Biochemist: The target is a bacterial N-acetyltransferase domain-containing protein, with this sequence: MSWGKEFVELSKSKHDRDSFDCGEQELNTFIKTQAAKHMQAGISRTMVLPSAHPLLNQKFAICAFYSVAPSSISRETLPAQLAKKLPRYPIPVFLLAQLAVHKEFHGSGLGKVSLIRALKYLWEVNHHMRAYAIVVDCLTDSAQAFYTKFGFEVLCEHNERIRMFLPMKTVEQLFNQ

The starting minibinder is: PSPEERAAMKKRFEREVKRIAKGYSELFKQALVELALDKFVETDSKEEAFEVVKRRVEKKRRQ

Predicted starting complex, target first:
Amino acid sequence: MSWGKEFVELSKSKHDRDSFDCGEQELNTFIKTQAAKHMQAGISRTMVLPSAHPLLNQKFAICAFYSVAPSSISRETLPAQLAKKLPRYPIPVFLLAQLAVHKEFHGSGLGKVSLIRALKYLWEVNHHMRAYAIVVDCLTDSAQAFYTKFGFEVLCEHNERIRMFLPMKTVEQLFNQ
Amino acid sequence: PSPEERAAMKKRFEREVKRIAKGYSELFKQALVELALDKFVETDSKEEAFEVVKRRVEKKRRQ
């Protein structure tokens, strides 16, 4: 099975949520039962990379997905050198709330592809509604190692997870000509 | 380009980026690969995709 060329918004009619399995129960449950409801409620947006070809049921498999939402952080959670340059009210950020790859594609590099595509999407959003940084909340040491490899830094603990961040200035440097 | 062509070109772009962007961050190198793939899909030209990557690395070296 090969993946399609671009991430698109999750569509219950076009995408087969039932066959998705990334090896993490929370993420499997999210895409199957919560992602579409959260989008309808205006809480987050979920983007999926469909398979290149439809399944027998005429829906496309989900090879990977990510979800994004607006959020904020306290400036006290930031490194002191960064925090001192910022206002004292909550700092706007983009939350990369979920990022998951179907287990069939583990070891194929689709995780880093999905991350870059999510960053590019948020770079485009940032032209219209500013955020200081992108944050992620890591459940596992493996997730933390992945984001560390791509320049995210530890910020704090949040809801028993390790919160990490990447400044939007870094993202701007990636995609600005 | 077909999914097979994109997969084959992705491997070629990864090899070239590893060579010409040696020593740069993993984030920068992966962004270059995706830039090359986007250009290849847009233009159906591997030559234009490789040229965009080369130009971007040269620009980075001057910063």

Structural biologist: All the structures and changes in binding we discuss are computed predictions, not measurements.

Biochemist: The first mutant is D38Y. What does that aspartate touch, and what happens without it?

Structural biologist: The binder's D38, on helix 2, forms salt bridges with the target's R117 and K120. With tyrosine there, computed binding goes down sharply. No reliable bound arrangement emerges, so I can't assign the ring any contacts. The likely cost is the loss of a negative charge facing two basic side chains. The starting design remains the incumbent, our best so far.

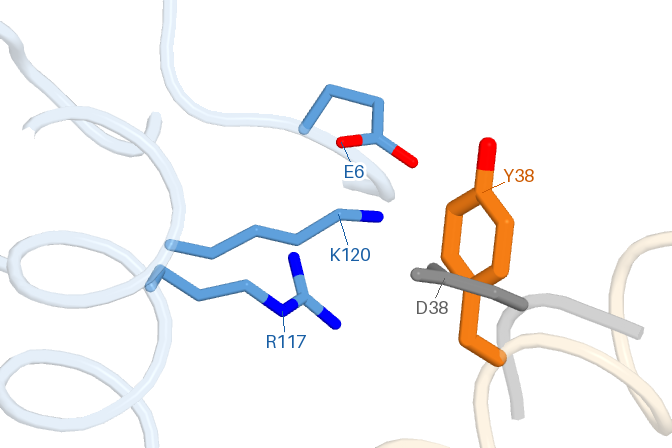
D38Y near the target's E6, R117 and K120, with the old side chain in gray, the new one in orange and target residues in blue. The close-ups each come from a single predicted structure, whose polar contacts are dashed; the description keeps to bonds found in a majority of the models.

Biochemist: What about L27A+E34H?

Structural biologist: Both sit on helix 2. L27 nestles against the target's F150, L166 and L174, while E34 lies along the target's V113, I116 and R117 and pairs with that arginine's charge. This mutant is a far poorer predicted binder and can't be placed with confidence. Alanine probably leaves a hydrophobic patch unfilled, and histidine gives up the negative charge, but I can't apportion the blame.

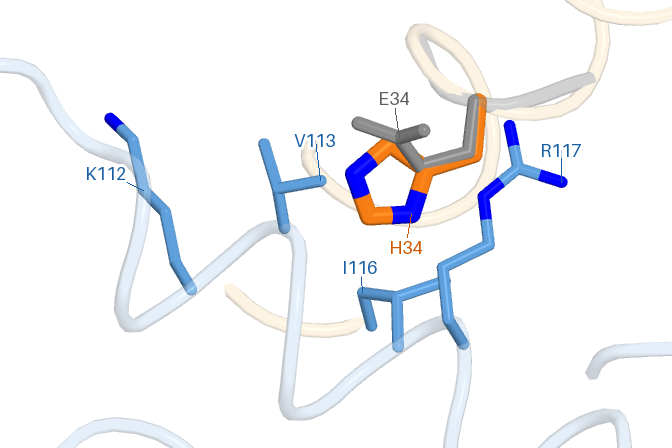
E34H, with the mutant overlaid on the earlier design's pose, beside the target's K112, V113, I116 and R117.

Biochemist: And D38W+K59M?

Structural biologist: D38 has its salt bridges, and K59, on helix 3, hydrogen-bonds to the backbone of the target's Q177. The pair is predicted to be severely damaging, leaving no trustworthy complex to inspect. Replacing the aspartate with another aromatic residue could be enough to explain that, though methionine also cannot donate lysine's hydrogen bond.

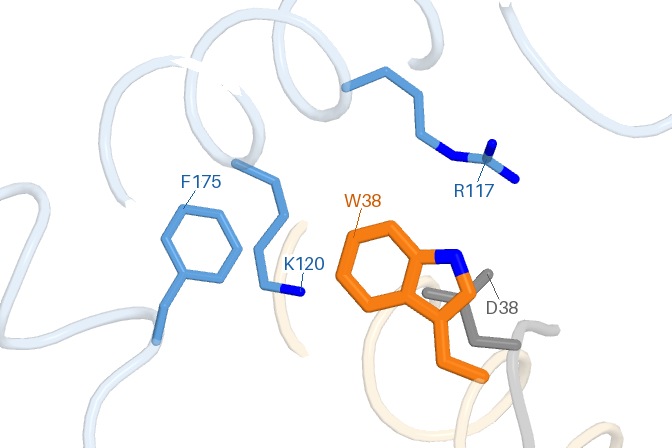
D38W with the target's R117, K120 and F175.

Biochemist: How does L27W fare?

Structural biologist: It replaces the leucine lying against the target's F150, L166 and L174, and the modelled interaction gets much weaker. Where the binder would sit becomes uncertain. Tryptophan is hydrophobic too, so I suspect its broad, rigid ring is the wrong size or shape for this patch.

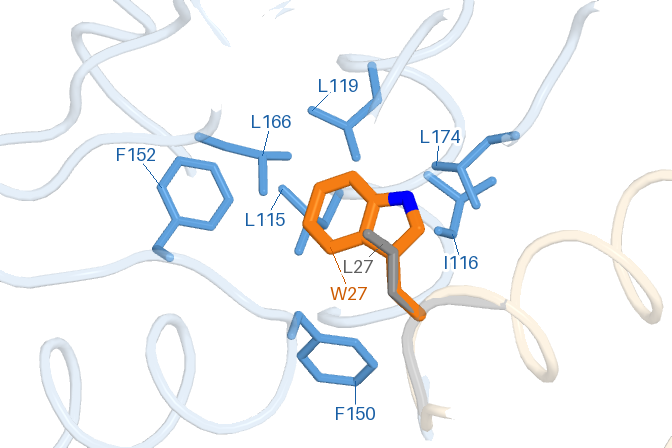
L27W, superimposed on the earlier design's pose, among target residues including I116, F150, L166 and L174.

Biochemist: What does K59R do?

Structural biologist: The lysine reaches the backbone of Q177, the target's last residue. With arginine, computed binding goes up. R59 keeps the hydrogen bond and also rests against Q177, perhaps because its longer, flat-ended side chain offers more surface. Elsewhere, the binder's A31 now meets the target's I116 and L174, and the binder's V41 meets the target's K5. This mutant becomes the incumbent.

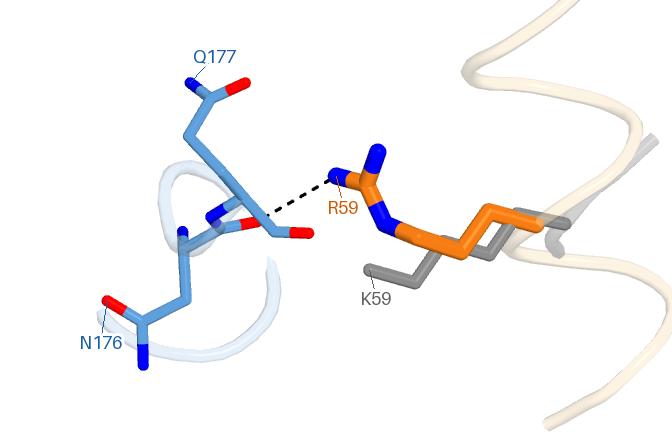
K59R beside the target's N176 and Q177.

Biochemist: On that background, what about E34Y?

Structural biologist: E34 lies against the target's V113, I116 and R117, making both a salt bridge and a backbone hydrogen bond with R117. Tyrosine is predicted to weaken binding greatly. It touches the target's I116, R117, K120 and F175 but makes neither polar link. The binder's R56 gains hydrogen bonds to the target's backbone, yet the binder's P3 and A31 lose the target's A52 and I116 respectively, and D38 stops pairing with R117. Leaving that arginine without either acidic partner probably outweighs the added packing.

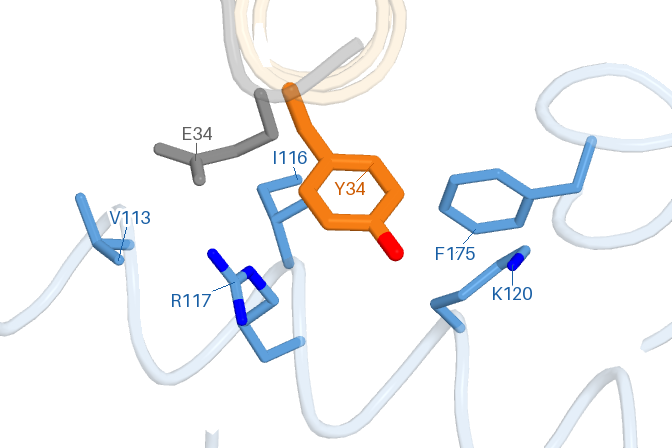
E34Y among the target's V113, I116, R117, K120 and F175.

Biochemist: What happens with L32V?

Structural biologist: L32, on helix 2, has no lasting contact with the target. The mutant is a better predicted binder. Valine makes no steady contact either, but the binder's A31 and L35 now reach the target's F175, and L35 also meets its K120. Meanwhile, the binder's V41 leaves the target's K5, R56 loses its hydrogen bond to the target's Q173, and R59 no longer rests against Q177. A smaller side chain may let the helices settle differently, though the contacts offer no direct explanation. L32V joins K59R in the incumbent.

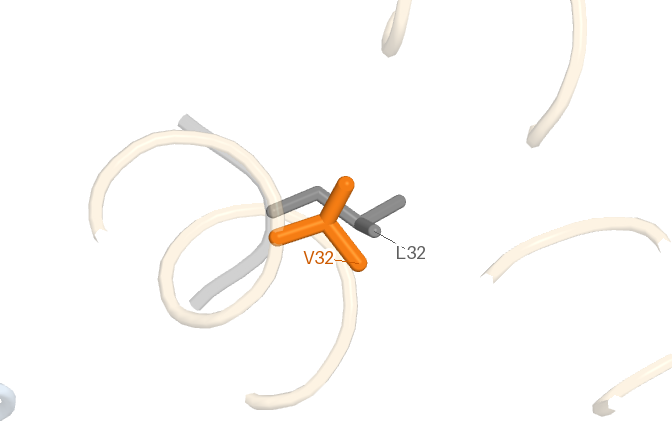
L32V, with no target residue near enough to be drawn.

Biochemist: How about L27Q?

Structural biologist: The leucine still sits against the target's F150, L166 and L174. Computed binding goes down steeply with glutamine, and the model finds no convincing placement. The two residues are similar in size, which suggests that a polar amide is a poor match for this oily surface.

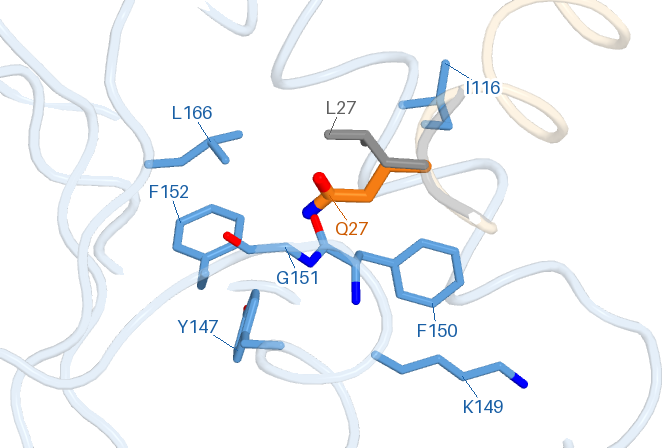
L27Q, overlaid on the earlier design's pose, near target residues including I116, K149, F150 and L166.

Biochemist: And L27K+E34D?

Structural biologist: These replace the same leucine and the glutamate spanning the target's V113, I116 and R117. The modelled interaction gets far weaker, with no dependable structure to read contacts from. Lysine would bring a charge into the hydrophobic patch, while aspartate keeps its charge but has less reach. Given the other substitutions for L27, lysine alone could account for this, so E34D can't be judged separately.

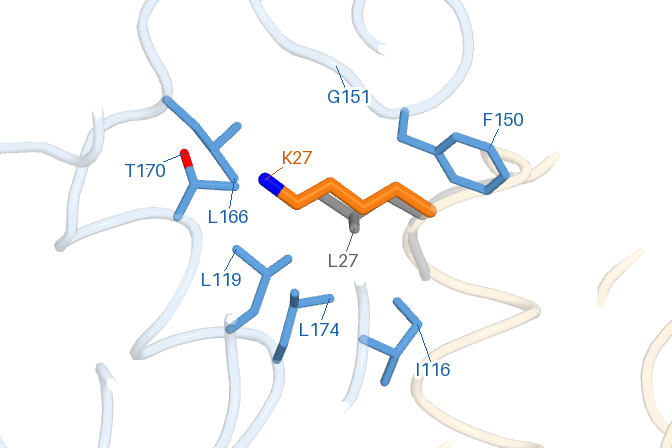
L27K, superimposed on the earlier design's pose, with target residues including L119, F150, L166 and L174.

Biochemist: What does Q30D do?

Structural biologist: Q30, on helix 2, leans on the target's K112 and I116. Aspartate is predicted to weaken binding, though less drastically than the L27 mutations. It keeps both contacts and adds a salt bridge to K112, but the binder's E26 loses the target's F150, and L27 loses the target's L166. Possibly the short side chain forms its ion pair at the expense of neighbouring packing. The incumbent keeps Q30.

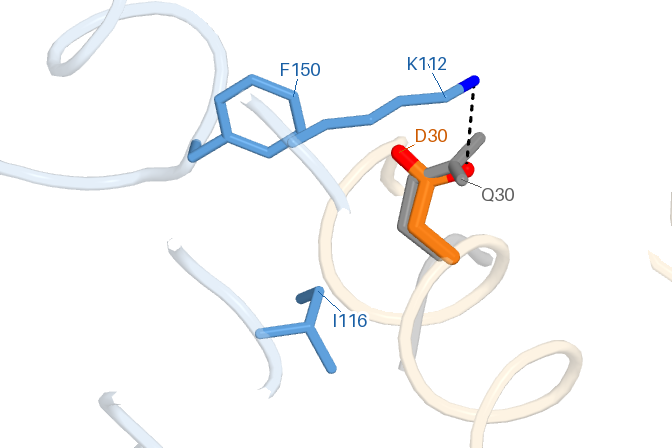
Q30D beside the target's K112, I116 and F150.

Biochemist: What about K10R+I20V?

Structural biologist: Both are on helix 1, where K10 only grazes the target's V113 and I20 has no persistent target contact. Together they are predicted to be advantageous. R10 now lies against V113, despite coming near the like charge of the target's R117, while V20 still makes no steady contact. The extra packing is a plausible cause, but neither mutation appears alone, so neither can take the credit. Both enter the incumbent.

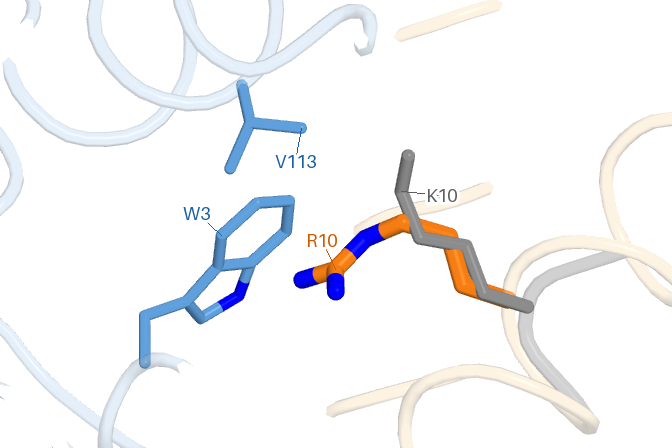
K10R with the target's W3 and V113.

Biochemist: How does R56K compare?

Structural biologist: In this incumbent, R56 on helix 3 hydrogen-bonds to the backbone of the target's L174 and N176. Computed binding is essentially unchanged. Lysine makes the same bonds, and the binder's R59 again rests against the target's Q177. Either long, basic donor seems to serve, and the incumbent stays as it is.

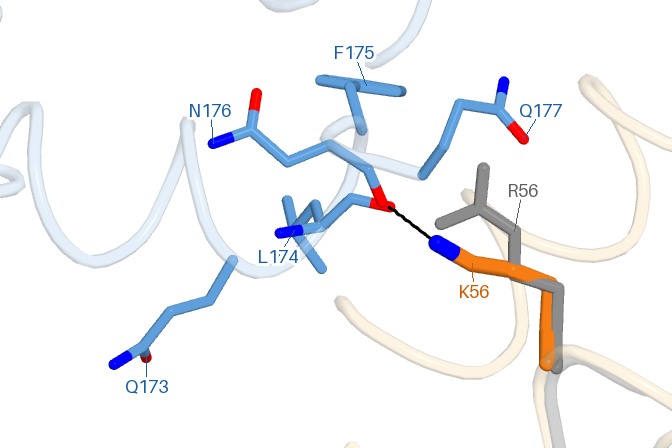
R56K alongside the target's Q173 through Q177.

Biochemist: And R6S?

Structural biologist: R6, on helix 1, hydrogen-bonds to the backbone of the target's W3 and touches its K5. Serine is predicted to be tolerated, with no real gain or loss. It holds neither contact, although the binder's P1 picks up a backbone hydrogen bond with K5. Either that compensates or the arginine contributes little. The mutation isn't carried forward.

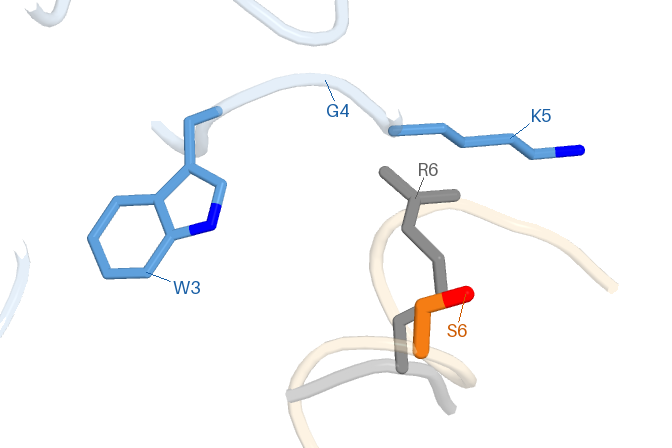
R6S near the target's W3, G4 and K5.

Biochemist: What happens with L35I?

Structural biologist: L35, on helix 2, contacts the target's F175. The modelled interaction stays about as strong. Isoleucine meets the same ring, so this spot apparently accepts either branching pattern in a hydrophobic side chain. The incumbent retains leucine.

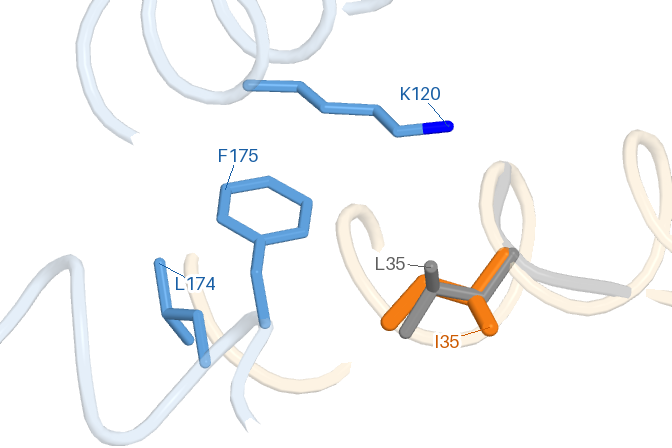
L35I beside the target's K120, L174 and F175.

Biochemist: How about Q30E?

Structural biologist: The glutamine rests on the target's K112 and I116, and replacing it gives neither a better nor a poorer predicted binder. Glutamate keeps both contacts and forms a salt bridge with K112, without the neighbouring losses seen with aspartate. That suggests length matters more here than charge, since both acids make the bridge and neither comes out ahead. Q30 stays.

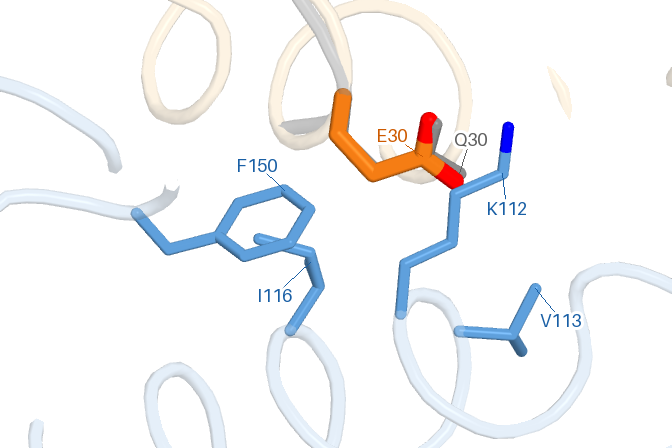
Q30E with the target's K112, V113, I116 and F150.

Biochemist: What does R59N do?

Structural biologist: R59 now hydrogen-bonds to the backbone of the target's N176 and Q177. With asparagine, computed binding holds roughly level, even though N59 only brushes Q177. The contacts don't explain this, and it cautions against treating those bonds as essential or attributing the earlier K59R gain simply to reach. The incumbent keeps arginine.

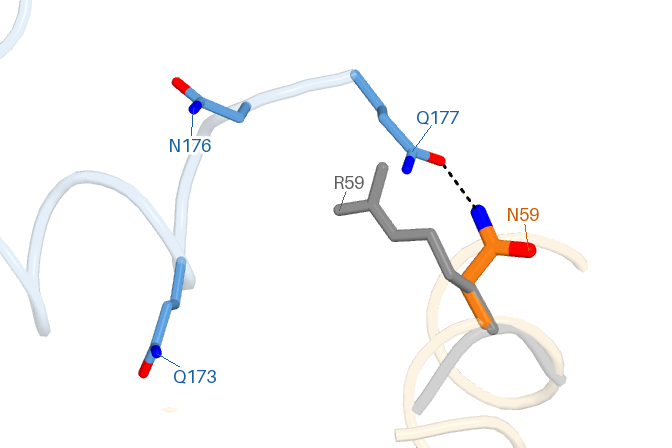
R59N near the target's Q173, N176 and Q177.

Biochemist: And R6L?

Structural biologist: This again removes the arginine that touches the target's W3 backbone and K5. It is predicted to leave binding about the same. Leucine stays against K5, which the binder's P1 and P3 now also contact, while the binder's E34 loses touch with the target's V113. As with serine, the hydrogen bond to W3 looks dispensable. The incumbent is unchanged.

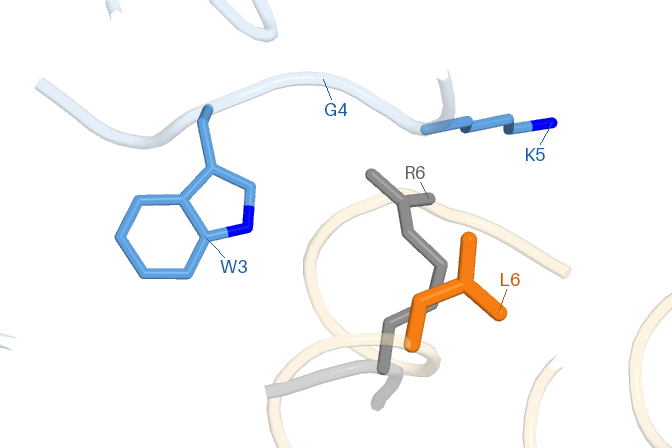
R6L beside the target's W3, G4 and K5.

Biochemist: Which design ranks highest overall?

Structural biologist: The one carrying K10R+I20V+L32V+K59R, a far better predicted binder than the start, with a confidently modelled interface. Its sequence is: PSPEERAAMRKRFEREVKRVAKGYSELFKQAVVELALDKFVETDSKEEAFEVVKRRVERKRRQ

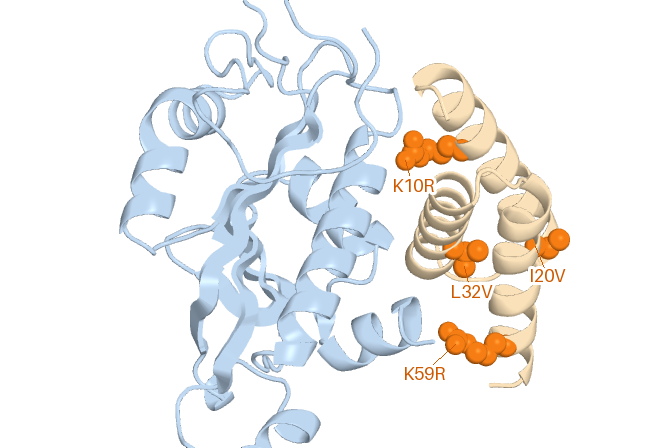
The whole final complex, with the target in pale blue, the binder in pale orange and side chains that differ from the start as orange spheres.

Biochemist: So what does this target want from a binder?

Structural biologist: The predictions favor an interface carried by helix 2, combining hydrophobic fit with acidic side chains. At binder position 27 they favor leucine against the target's F150, L166 and L174. The binder's F28, A31 and L35 extend that nonpolar surface over the target's I116, L174 and F175, with isoleucine equally acceptable at 35. They also favor the acids E34 and D38, both facing the target's R117, with D38 reaching K120 too. Binder position 30 suits glutamine or glutamate.

Around that core, the best design has arginine at 10 and 59 and valine at 20 and 32. The valines make no steady target contact, and the mutations at 10 and 20 are supported only as a pair. The edges look more forgiving, accepting serine or leucine at 6, lysine at 56 and asparagine at 59. The predictions argue against bulky aromatic or polar replacements for L27, aromatic rings in place of E34 or D38, and shortening Q30 to aspartate, even though that adds a salt bridge.